Nanobody design against an AMMECR1 domain-containing protein from Bacteria

The site on this target, an AMMECR1 domain-containing protein, asks a binder to do several unlike things at once. One helix offers two neighbouring glutamates beside greasy and polar residues, a nearby loop adds an aspartate, another loop presents an arginine next to a proline, and between them lie strands with hydrophobic side chains and exposed backbone. A nanobody must meet charge with charge, cover the greasy patches and satisfy the backbone, all with three short loops. Structures and outcomes alike are computed, not measured: each effect comes from comparing the interface scores that a structure prediction model gives.

Target sequence: MQGKQEDAYVALARRTVEEYVRTGRQIPVPDDLPEEMYEERAGAFVSIKIKIKPAEVATDGNNYNAQSESSLRLRGCIGTIRAVQSCIAQEIIHNAVSAAVKDPRFEPIVREELDRLVISVDILGDMEPIQSEAQLDVARYGVVVTNGYRRGLLLPNLEGVDTVEEQVAIAKQKAGIGLQEDVQMERFEVVRHS
Starting nanobody: EVQLQASGGGLVQAGGSLRLSCAASGSNVRVFGWAWYRQSPGKERELVAKSVGKLIRYADSVKGRFTISNDAAKNTVDLQMNSLKPEDTAVYYCNALVGTIESVPDDIDNVWGQGTQVTVSS

The two are predicted to dock like this:
């Protein structure tokens, strides 16, 4: 009964993943996208989750009952902090391929998985320098920490990341920056498409 | 592929002690933070203790009695529970924020272990 149209950003990412997994080819930029995707540049994250079958969920009654019959698991997530492509469409296309087959946490996605994928696209707002953690909010802002060549990012609104101090600490750990080392910090907002 | 395996629950008299352990398995697993949560019947799951990048927090109800500790080399976390009270009776869950050592992914995964029952008799 549900016949809602898929978000244009998500549809582009899905089309890219499906074509690349089926053929090994990255699609060229289509001509049927919203104008801002051709005209604007932004960092983008493509997040791919997969619906897991009930038999793949831990079978302790508590764990099984705590997870819905259609549980989602992270399958790949790759993005860019700042735009590196000529437009948003190209950014999404490149990052969708990377999320599908170049995320080293996971094996490349295979054809048999395609119908179980749940894809989201995050478009990052402009990076804004900040002077202290007081200018962060774990629900509203992502953070970028930088020390020399080392740079770490954490998105806003992640389950289990409850405080700004935790957010910054995790971003430092991801970048290989010691927790006591000084960093330059930036914040950004995210527009989520799902 | 990352799984958490918890152990150490059971039945204990009030005033006693238990030690819960949880291990993260998988090749190239990096843990950025650990937590223990608990859930009593008819109540929502609540944070008991959390450790993220040397930041440690405890629920007020367990402060001074419970100690969270982790071993990065083994990818394990423990919860030492002393001076147990009947109110500590709950199912305890370990939780981890994980990534892989090989990657520089821009996201992390939130992983839950199976619950382990702790029962404190009066």
């Amino acid at each position: 009964m549900q016949g809602k149209q898929e978000d244009a950003y998500v549809a582009l990412a899905r089309r890219t993943v499906e074509e690349y997994v089926r053929t090994g080819r990255q699609i060229p930029v289509p001509d049927d996208l919203p104008e801002e995707m051709y005209e604007e540049r932004a960092g983008a994250f493509v997040s791919i989750k997969i619906k897991i079958k009930p038999a793949e969920v831990a079978t302790d009654g508590n764990n099984y009952n705590a997870q819905s019959e259609s549980s989602l698991r992270l399958r790949g997530c790759i993005g860019t902090i700042r735009a590196v492509q000529s437009c948003i469409a190209q950014e999404i296309i490149h990052n969708a391929v990377s999320a599908a087959v170049k995320d080293p946490r996971f094996e490349p996605i295979v054809r048999e998985e395609l119908d179980r994928l749940v894809i989201s696209v995050d478009i990052l707002g402009d990076m804004e320098p900040i002077q202290s953690e007081a200018q962060l909010d774990v629900a509203r802002y992502g953070v970028v920490v930088t020390n020399g060549y080392r740079r770490g990012l954490l998105l806003p609104n992640l389950e289990g990341v409850d405080t700004v101090e935790e957010q910054v600490a995790i971003a430092k750990q991801k970048a290989g920056i010691g927790l006591q080392e000084d960093v330059q910090m930036e914040r950004f907002e995210v527009v989520r498409h799902s | 592929e990352v799984q958490l395996q918890a152990s150490g629950g059971g039945l204990v008299q009030a005033g006693g002690s238990l030690r819960l352990s949880c291990a993260a398995s998988g090749s190239n697993v990096r843990v950025f933070g650990w937590a223990w949560y608990r859930q009593s019947p008819g109540k929502e799951r609540e944070l008991v203790a959390k450790s993220v990048g040397k930041l440690i927090r405890y629920a007020d109800s367990v402060k001074g009695r419970f100690t969270i500790s982790n071993d990065a080399a083994k990818n394990t976390v423990d919860l030492q529970m002393n001076s147990l009270k009947p109110e500590d009776t709950a199912v305890y869950y370990c939780n981890a924020l994980v990534g892989t050592i090989e990657s520089v992914p821009d996201d992390i995964d939130n992983v839950w272990g199976q619950g382990t029952q702790v029962t404190v008799s009066s």

Numbering runs sequentially along each chain, not by an antibody scheme. In the starting model, the binder's CDR2 faces the target's acidic patch: Lys50 forms salt bridges with Asp162 and Glu166, and Arg57 pairs with Glu166. CDR1 lies along the helix near Gln173, while CDR3 spans target residues Cys77, Arg105 and Leu154.

The first variant is Thr100Ala + Pro105Phe, both in CDR3. In the parent, Thr100 and Pro105 each rest against the target's Arg105. The variant ranks higher and becomes the new parent. Ala100 keeps its contact, Phe105 now covers Ile81, and the binder's Asp106 gains a salt bridge with the target's Arg105. A large aromatic ring plausibly suits the greasy Ile81, but the pose shifts too, so the two changes share the credit.

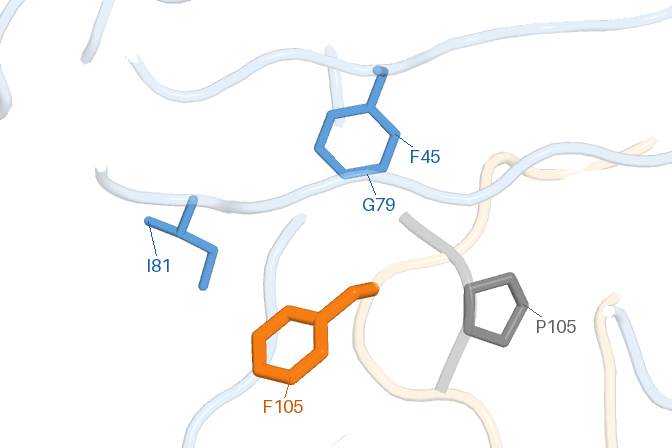
Pro105Phe, with the old side chain in gray (old binder laid onto the new pose), the new one in orange and target residues Phe45, Gly79 and Ile81 in blue. These views use one predicted model apiece and draw its polar contacts as dashes; the description keeps to bonds found in a majority of the models.

Next comes Asn28Leu + Lys50Pro + Gly53Arg + Asn110Ile. In the parent, the side chains of Asn28, Lys50 and Asn110 hydrogen-bond to the target backbone at Pro104, Gly160 and Glu159, Lys50 also holds its two acids, and Gly53 makes only slight contact. This variant scores below the parent, which stays. Arg53 gains hydrogen bonds to the backbone of Ala169 and Ile177, but the other three hydrogen bonds and the Lys50 salt bridges are gone. Proline has no charge to offer the acids, a likely part of the cost.

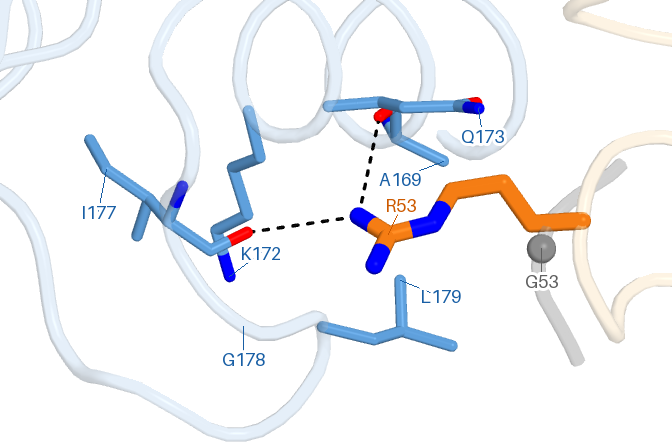
Gly53Arg near target residues Ala169, Gln173, Ile177 and Leu179.

Arg57Val + Ile108Ala trims two side chains. Arg57, in CDR2, pairs with Asp162 and Glu166; Ile108, in CDR3, lies against Leu154 and Ile170. The pair is predicted to be very harmful, and the parent stays. Val57 only grazes Glu166, Ala108 has just light contacts, and the pose shifts. Losing a positive charge and greasy bulk together probably explains the drop, though not how it divides.

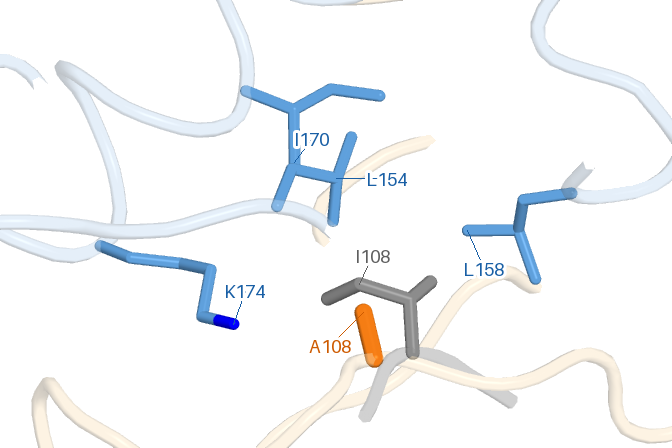
Ile108Ala near target residues Leu154, Leu158, Ile170 and Lys174.

Asp107Gly is a single change in CDR3. Asp107 sits against the target's Cys77, and its backbone hydrogen-bonds to Arg105. The variant is predicted to boost binding and becomes the parent. Gly107 keeps the Arg105 bond and adds a backbone-to-backbone hydrogen bond with Cys77, while Val29, Val98 and Ala100 gain contacts with the Pro104–Arg105 loop. Removing the side chain may let the two backbones come closer.

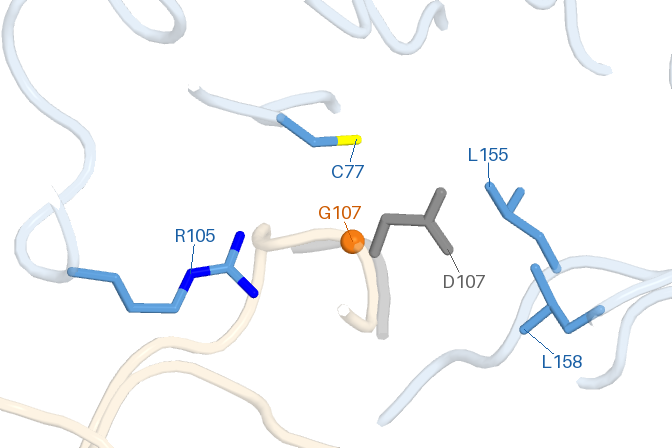
Asp107Gly near target residues Cys77, Arg105, Leu155 and Leu158.

Ser27Glu + Lys50Asp + Ala100Val + Phe105Gly touches all parts of the interface. Ser27 lightly meets Pro104 and Arg105, Ala100 rests on the same two residues, Lys50 holds the acids, and Phe105 covers Ile81 while its backbone pairs with Gly79. The variant ranks far lower and is dropped. The model settles on no reliable placement, so there are no new contacts to interpret. Asp50 would put a negative charge among the target's acids, which likely contributes.

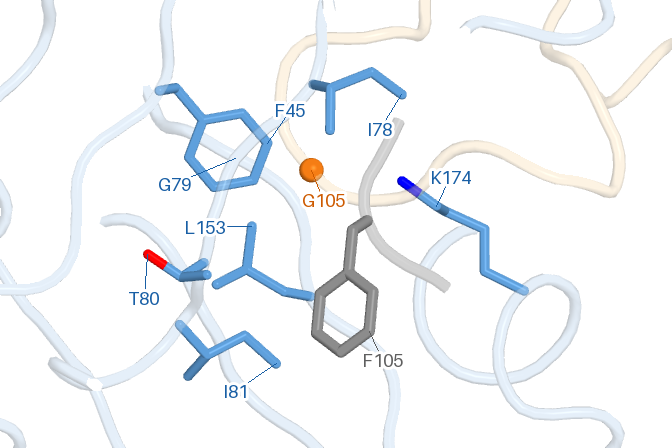
Phe105Gly, laid onto the earlier design's pose, near target residues Phe45, Gly79, Ile81 and Leu153.

Arg30Glu + Phe32Asp + Gly33Ser + Asp106Ser changes CDR1 and one CDR3 position. The Arg30 side chain hydrogen-bonds to the backbone of Gln173, Phe32 covers Ile170, Gln173 and Lys174, Gly33 has no lasting contact, and Asp106 pairs with Arg105 while its backbone bonds to Lys174. Predicted affinity is essentially unchanged, and the parent stays. Glu30 merely grazes Gln173 and Ser106 loses the salt bridge, but Asp32 adds a backbone hydrogen bond to Gln173 and Ser33 meets Ile170. Gains and losses may roughly cancel.

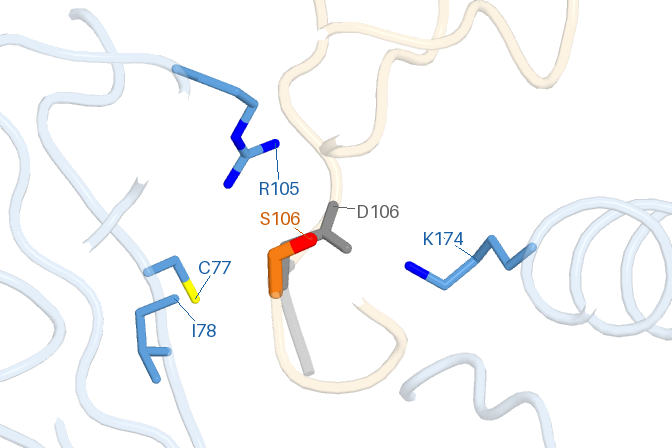
Asp106Ser near target residues Cys77, Ile78, Arg105 and Lys174.

In Ser27Lys + Lys50Thr + Leu97Ile + Gly99Phe, Ser27 and Gly99 start with slight contacts around Arg105, Leu97 lies against Gly160, and Lys50 again holds Asp162 and Glu166. Affinity is expected to fall sharply, so nothing is carried forward. Once more no dependable pose emerges. Thr50 cannot supply the positive charge that the acids favor, one probable factor among four changes.

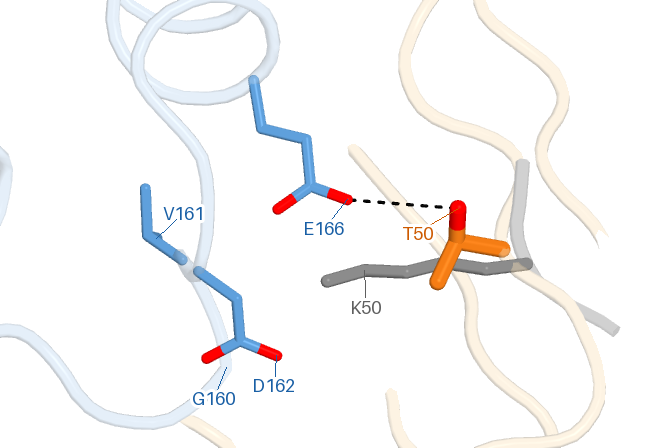
Lys50Thr near target residues Gly160, Val161, Asp162 and Glu166.

Val29Ile + Phe32Leu + Leu55Ile + Asp106Ser mixes three greasy swaps with a charge removal. Val29 rests on Arg105, Phe32 on Ile170, Gln173 and Lys174, and Leu55 on Glu165 and Glu166; Asp106 makes its Arg105 salt bridge and its backbone bond to Lys174. This variant scores above the parent and replaces it, with all four changes kept. The three greasy residues hold their old contacts, Leu32 adds a backbone hydrogen bond to Gln173, and Ser106 keeps only its backbone bond. These small differences do not clearly explain the gain.

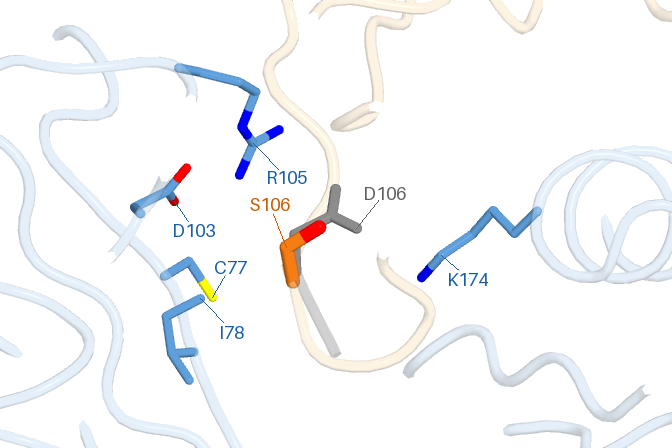
Asp106Ser near target residues Cys77, Ile78, Asp103, Arg105 and Lys174.

Ser103Ile alters a CDR3 residue with no lasting target contact. The change is predicted to be harmless but brings no gain, so the parent stays. Ile103 reaches Pro104, and Phe105 additionally meets Arg151 and Leu153. Why this extra greasy contact earns nothing is not clear from the model.

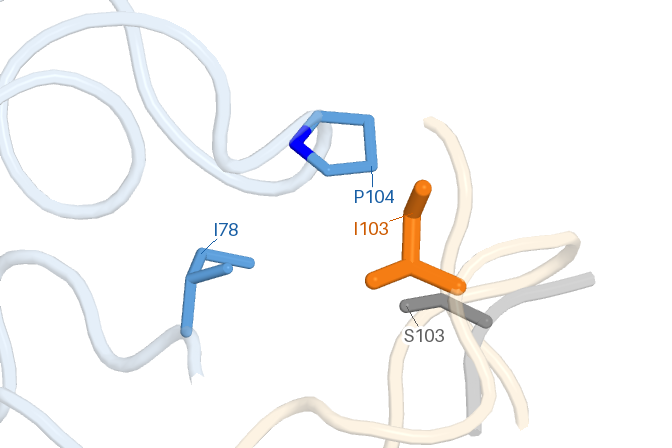
Ser103Ile near target residues Ile78 and Pro104.

Arg30Ile tests one CDR1 side chain, whose hydrogen bond reaches the backbone of Gln173. The variant ranks level with the parent, which is retained. Ile30 loses that bond and only skims Gln173. The bond therefore seems to add little to the prediction, perhaps because neighbouring contacts hold this region.

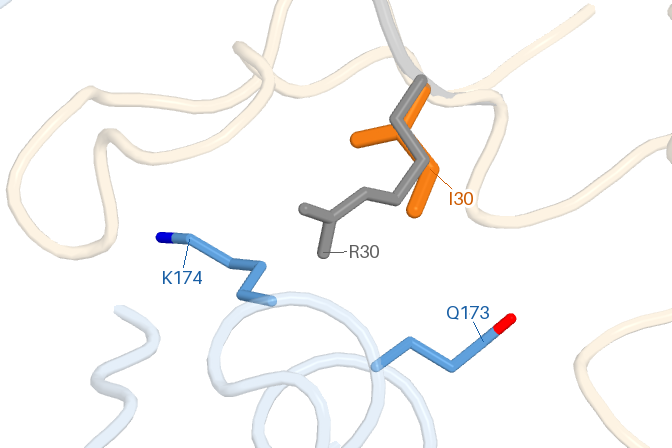
Arg30Ile near target residues Gln173 and Lys174.

Phe105Asp swaps an aromatic ring for an acid in CDR3, where Phe105 covers Ile81 and its backbone pairs with Gly79. Predicted binding barely moves, and the parent stays. Asp105 keeps the backbone pairing, touches Phe45 and Ile81, and forms a salt bridge with Arg151. That charge pairing may make up for the lost ring.

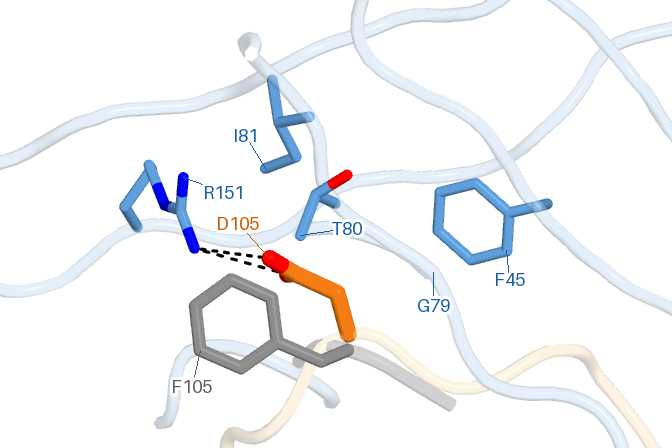
Phe105Asp near target residues Phe45, Gly79, Ile81 and Arg151.

Ile108Phe enlarges a CDR3 side chain that rests on Leu154 and Lys174. On its own, the change is predicted to diminish binding severely, and it is rejected. Phe108 meets Leu154, Leu158 and Val161, but Ile29 lets go of Arg105 and Leu32 of Gln173. The larger ring probably does not fit without disturbing its neighbours.

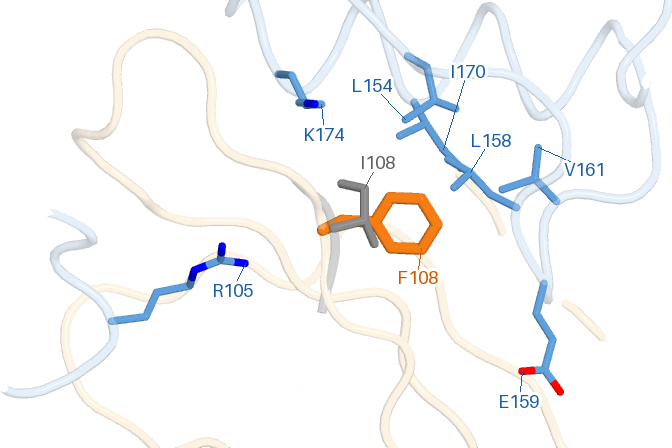
Ile108Phe near target residues Leu154, Leu158, Val161 and Lys174.

Lys54His + Ile55Met + Val98Glu + Ser106Tyr spans CDR2 and CDR3. Lys54 lies along Leu179, Ile55 along Glu165 and Glu166, and Val98 and Ser106 make backbone hydrogen bonds to Arg105 and Lys174. The variant is expected to reduce affinity greatly, and the parent stays. His54 and Met55 keep their contacts and Tyr106 gains Ile78, Asp103 and Pro104, yet Glu98 loses its backbone bond, and Ile29 and Ala100 lose contacts too. Tyrosine's bulk may disturb the loop, but no single change can be blamed.

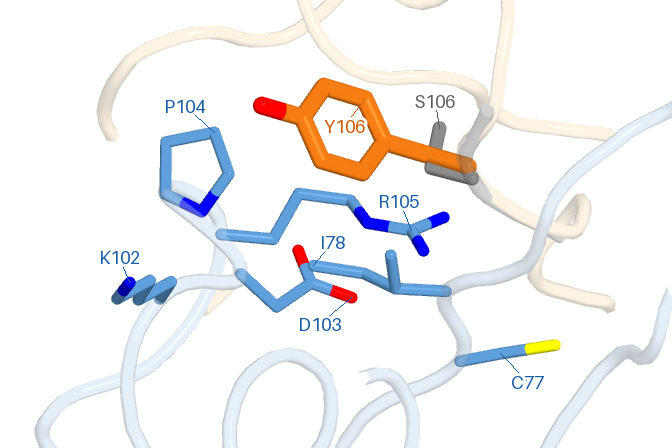
Ser106Tyr near target residues Ile78, Asp103, Pro104 and Arg105.

Arg57Lys + Ser103Ile pairs a like-for-like charge swap with a change at a position that has no steady contact. Arg57 bridges Asp162 and Glu166. The result is a tie, and the parent is kept. Lys57 holds Glu166 alone, Ile103 finds no steady partner, and Phe105 gains Leu153. Keeping a positive charge at 57 is probably what matters most there.

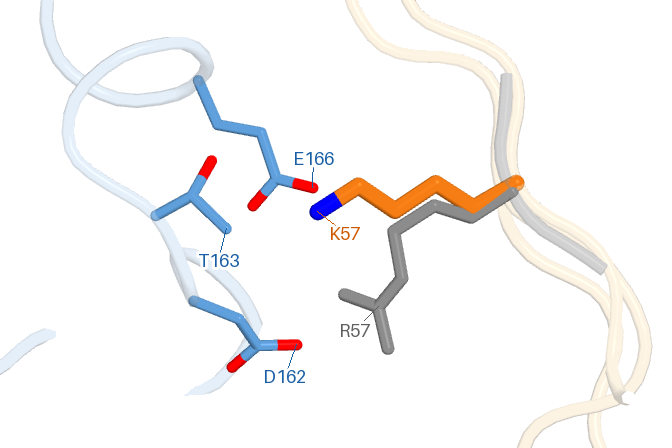
Arg57Lys near target residues Asp162, Thr163 and Glu166.

Val31Ala + Lys50His + Val104Gln + Ile108Tyr starts from light contacts at Val31 (Gln173) and Val104 (Arg151 to Ala175), plus the established roles of Lys50 and Ile108. It ranks far below the parent and is discarded. His50 still reaches Asp162 and Glu166 but forms no salt bridge, and Tyr108 covers Leu154, Ile170 and Lys174. Phe105 leaves Ile81. Histidine's weaker positive charge is a plausible part of the loss.

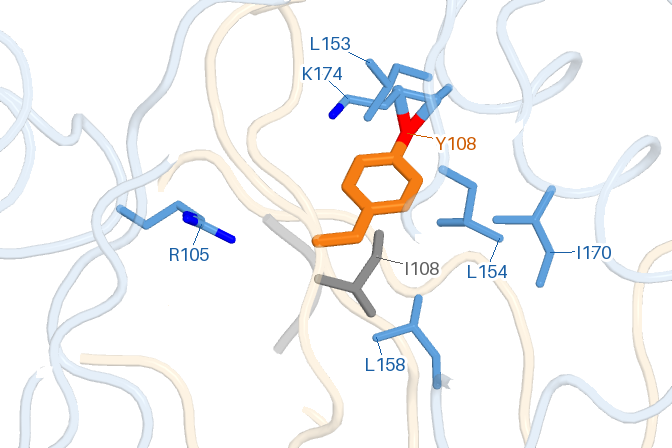
Ile108Tyr near target residues Leu154, Leu158, Ile170 and Lys174.

Ile55Val + Leu97Lys + Phe105Leu + Gly107Ala works mostly in CDR3. Ile55 rests on the two glutamates, Leu97 skims Glu159 to Ile170, Phe105 covers Ile81, and Gly107 makes backbone bonds to Cys77 and Arg105. The combination is predicted to be harmful, and the parent stays. Val55 and Ala107 keep their partners and Lys97 gains a hydrogen bond to the backbone of Glu159, but Leu105 loses its backbone pairing with Gly79. That loss may matter, though the contacts do not settle it.

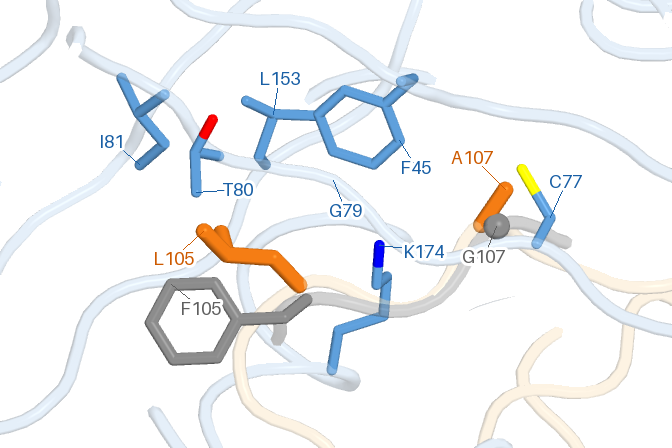
Phe105Leu and Gly107Ala near target residues Phe45, Cys77, Gly79 and Ile81.

Arg30Ile + Leu97Ile + Val104Pro + Gly107Asp revisits two positions. Arg30 bonds to Gln173, Leu97 and Val104 touch the target lightly, and Gly107 pairs with Cys77. The variant scores below the parent and is not adopted. Pro104 gains backbone bonds to Leu153 and Lys174, but Asp107 loses the backbone pairing with Cys77, and Phe105 loses its own with Gly79. An acid side chain at 107 may again hold the backbones apart.

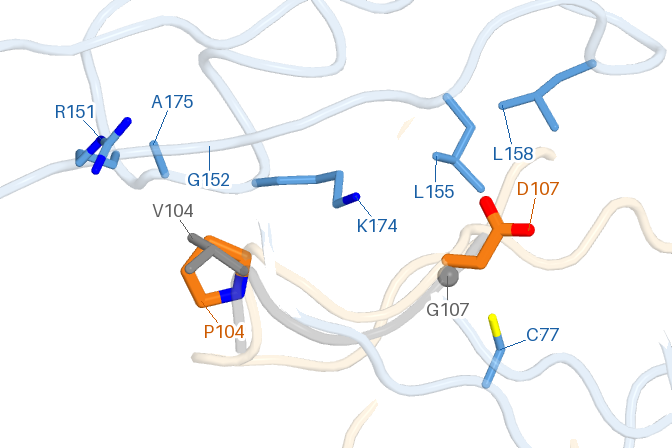
Gly107Asp and Val104Pro near target residues Cys77, Arg151, Gly152, Lys174 and Ala175.

The best design is therefore the parent that arose from Val29Ile + Phe32Leu + Leu55Ile + Asp106Ser. It also carries Thr100Ala, Pro105Phe and Asp107Gly, and it ranks far higher than the start, with a confidently predicted interface.

Final design: EVQLQASGGGLVQAGGSLRLSCAASGSNIRVLGWAWYRQSPGKERELVAKSVGKIIRYADSVKGRFTISNDAAKNTVDLQMNSLKPEDTAVYYCNALVGAIESVFSGIDNVWGQGTQVTVSS

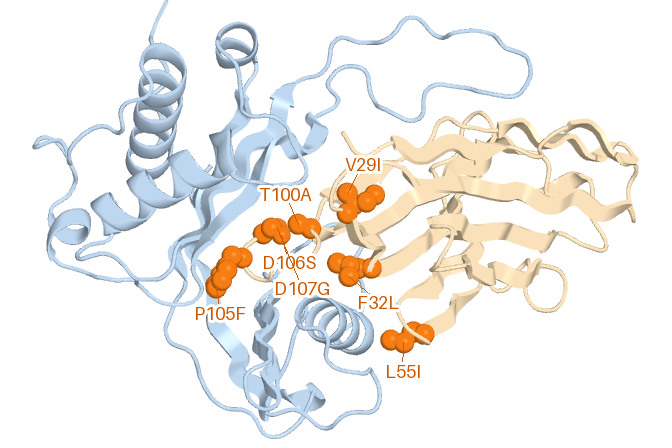
The whole final complex, with the target in pale blue, the binder in pale orange and the side chains that differ from the start as orange spheres.

What this target wants, as far as the predictions favor anything, is positive charge from CDR2 and a snug, mostly greasy CDR3. Lysine at 50 is the best-supported choice for Asp162 and Glu166: proline, aspartate, threonine and histidine there all appear in losing variants, though always alongside other changes. Position 57 favors arginine or lysine.

At 108, isoleucine fits best. Phenylalanine alone is predicted to be very costly, and alanine and tyrosine appear only in poor combinations. At 107, glycine is favored over aspartate by a direct comparison, while alanine remains unresolved. Position 105 accepts phenylalanine by Ile81 or aspartate by Arg151; glycine and leucine appear only in losing mixtures. Serine at 106 is tolerated, and tyrosine there is doubtful.

Other positions are more forgiving. Arg30 can become isoleucine and Ser103 isoleucine at no predicted cost, and 32 works with leucine or phenylalanine. Asparagines at 28 and 110 are sensible to keep for their backbone hydrogen bonds, but were never tested alone. Above all, avoid placing negative charge near the acidic patch or forcing bulk into the 108 pocket, and do not assume that added contacts mean better predicted binding.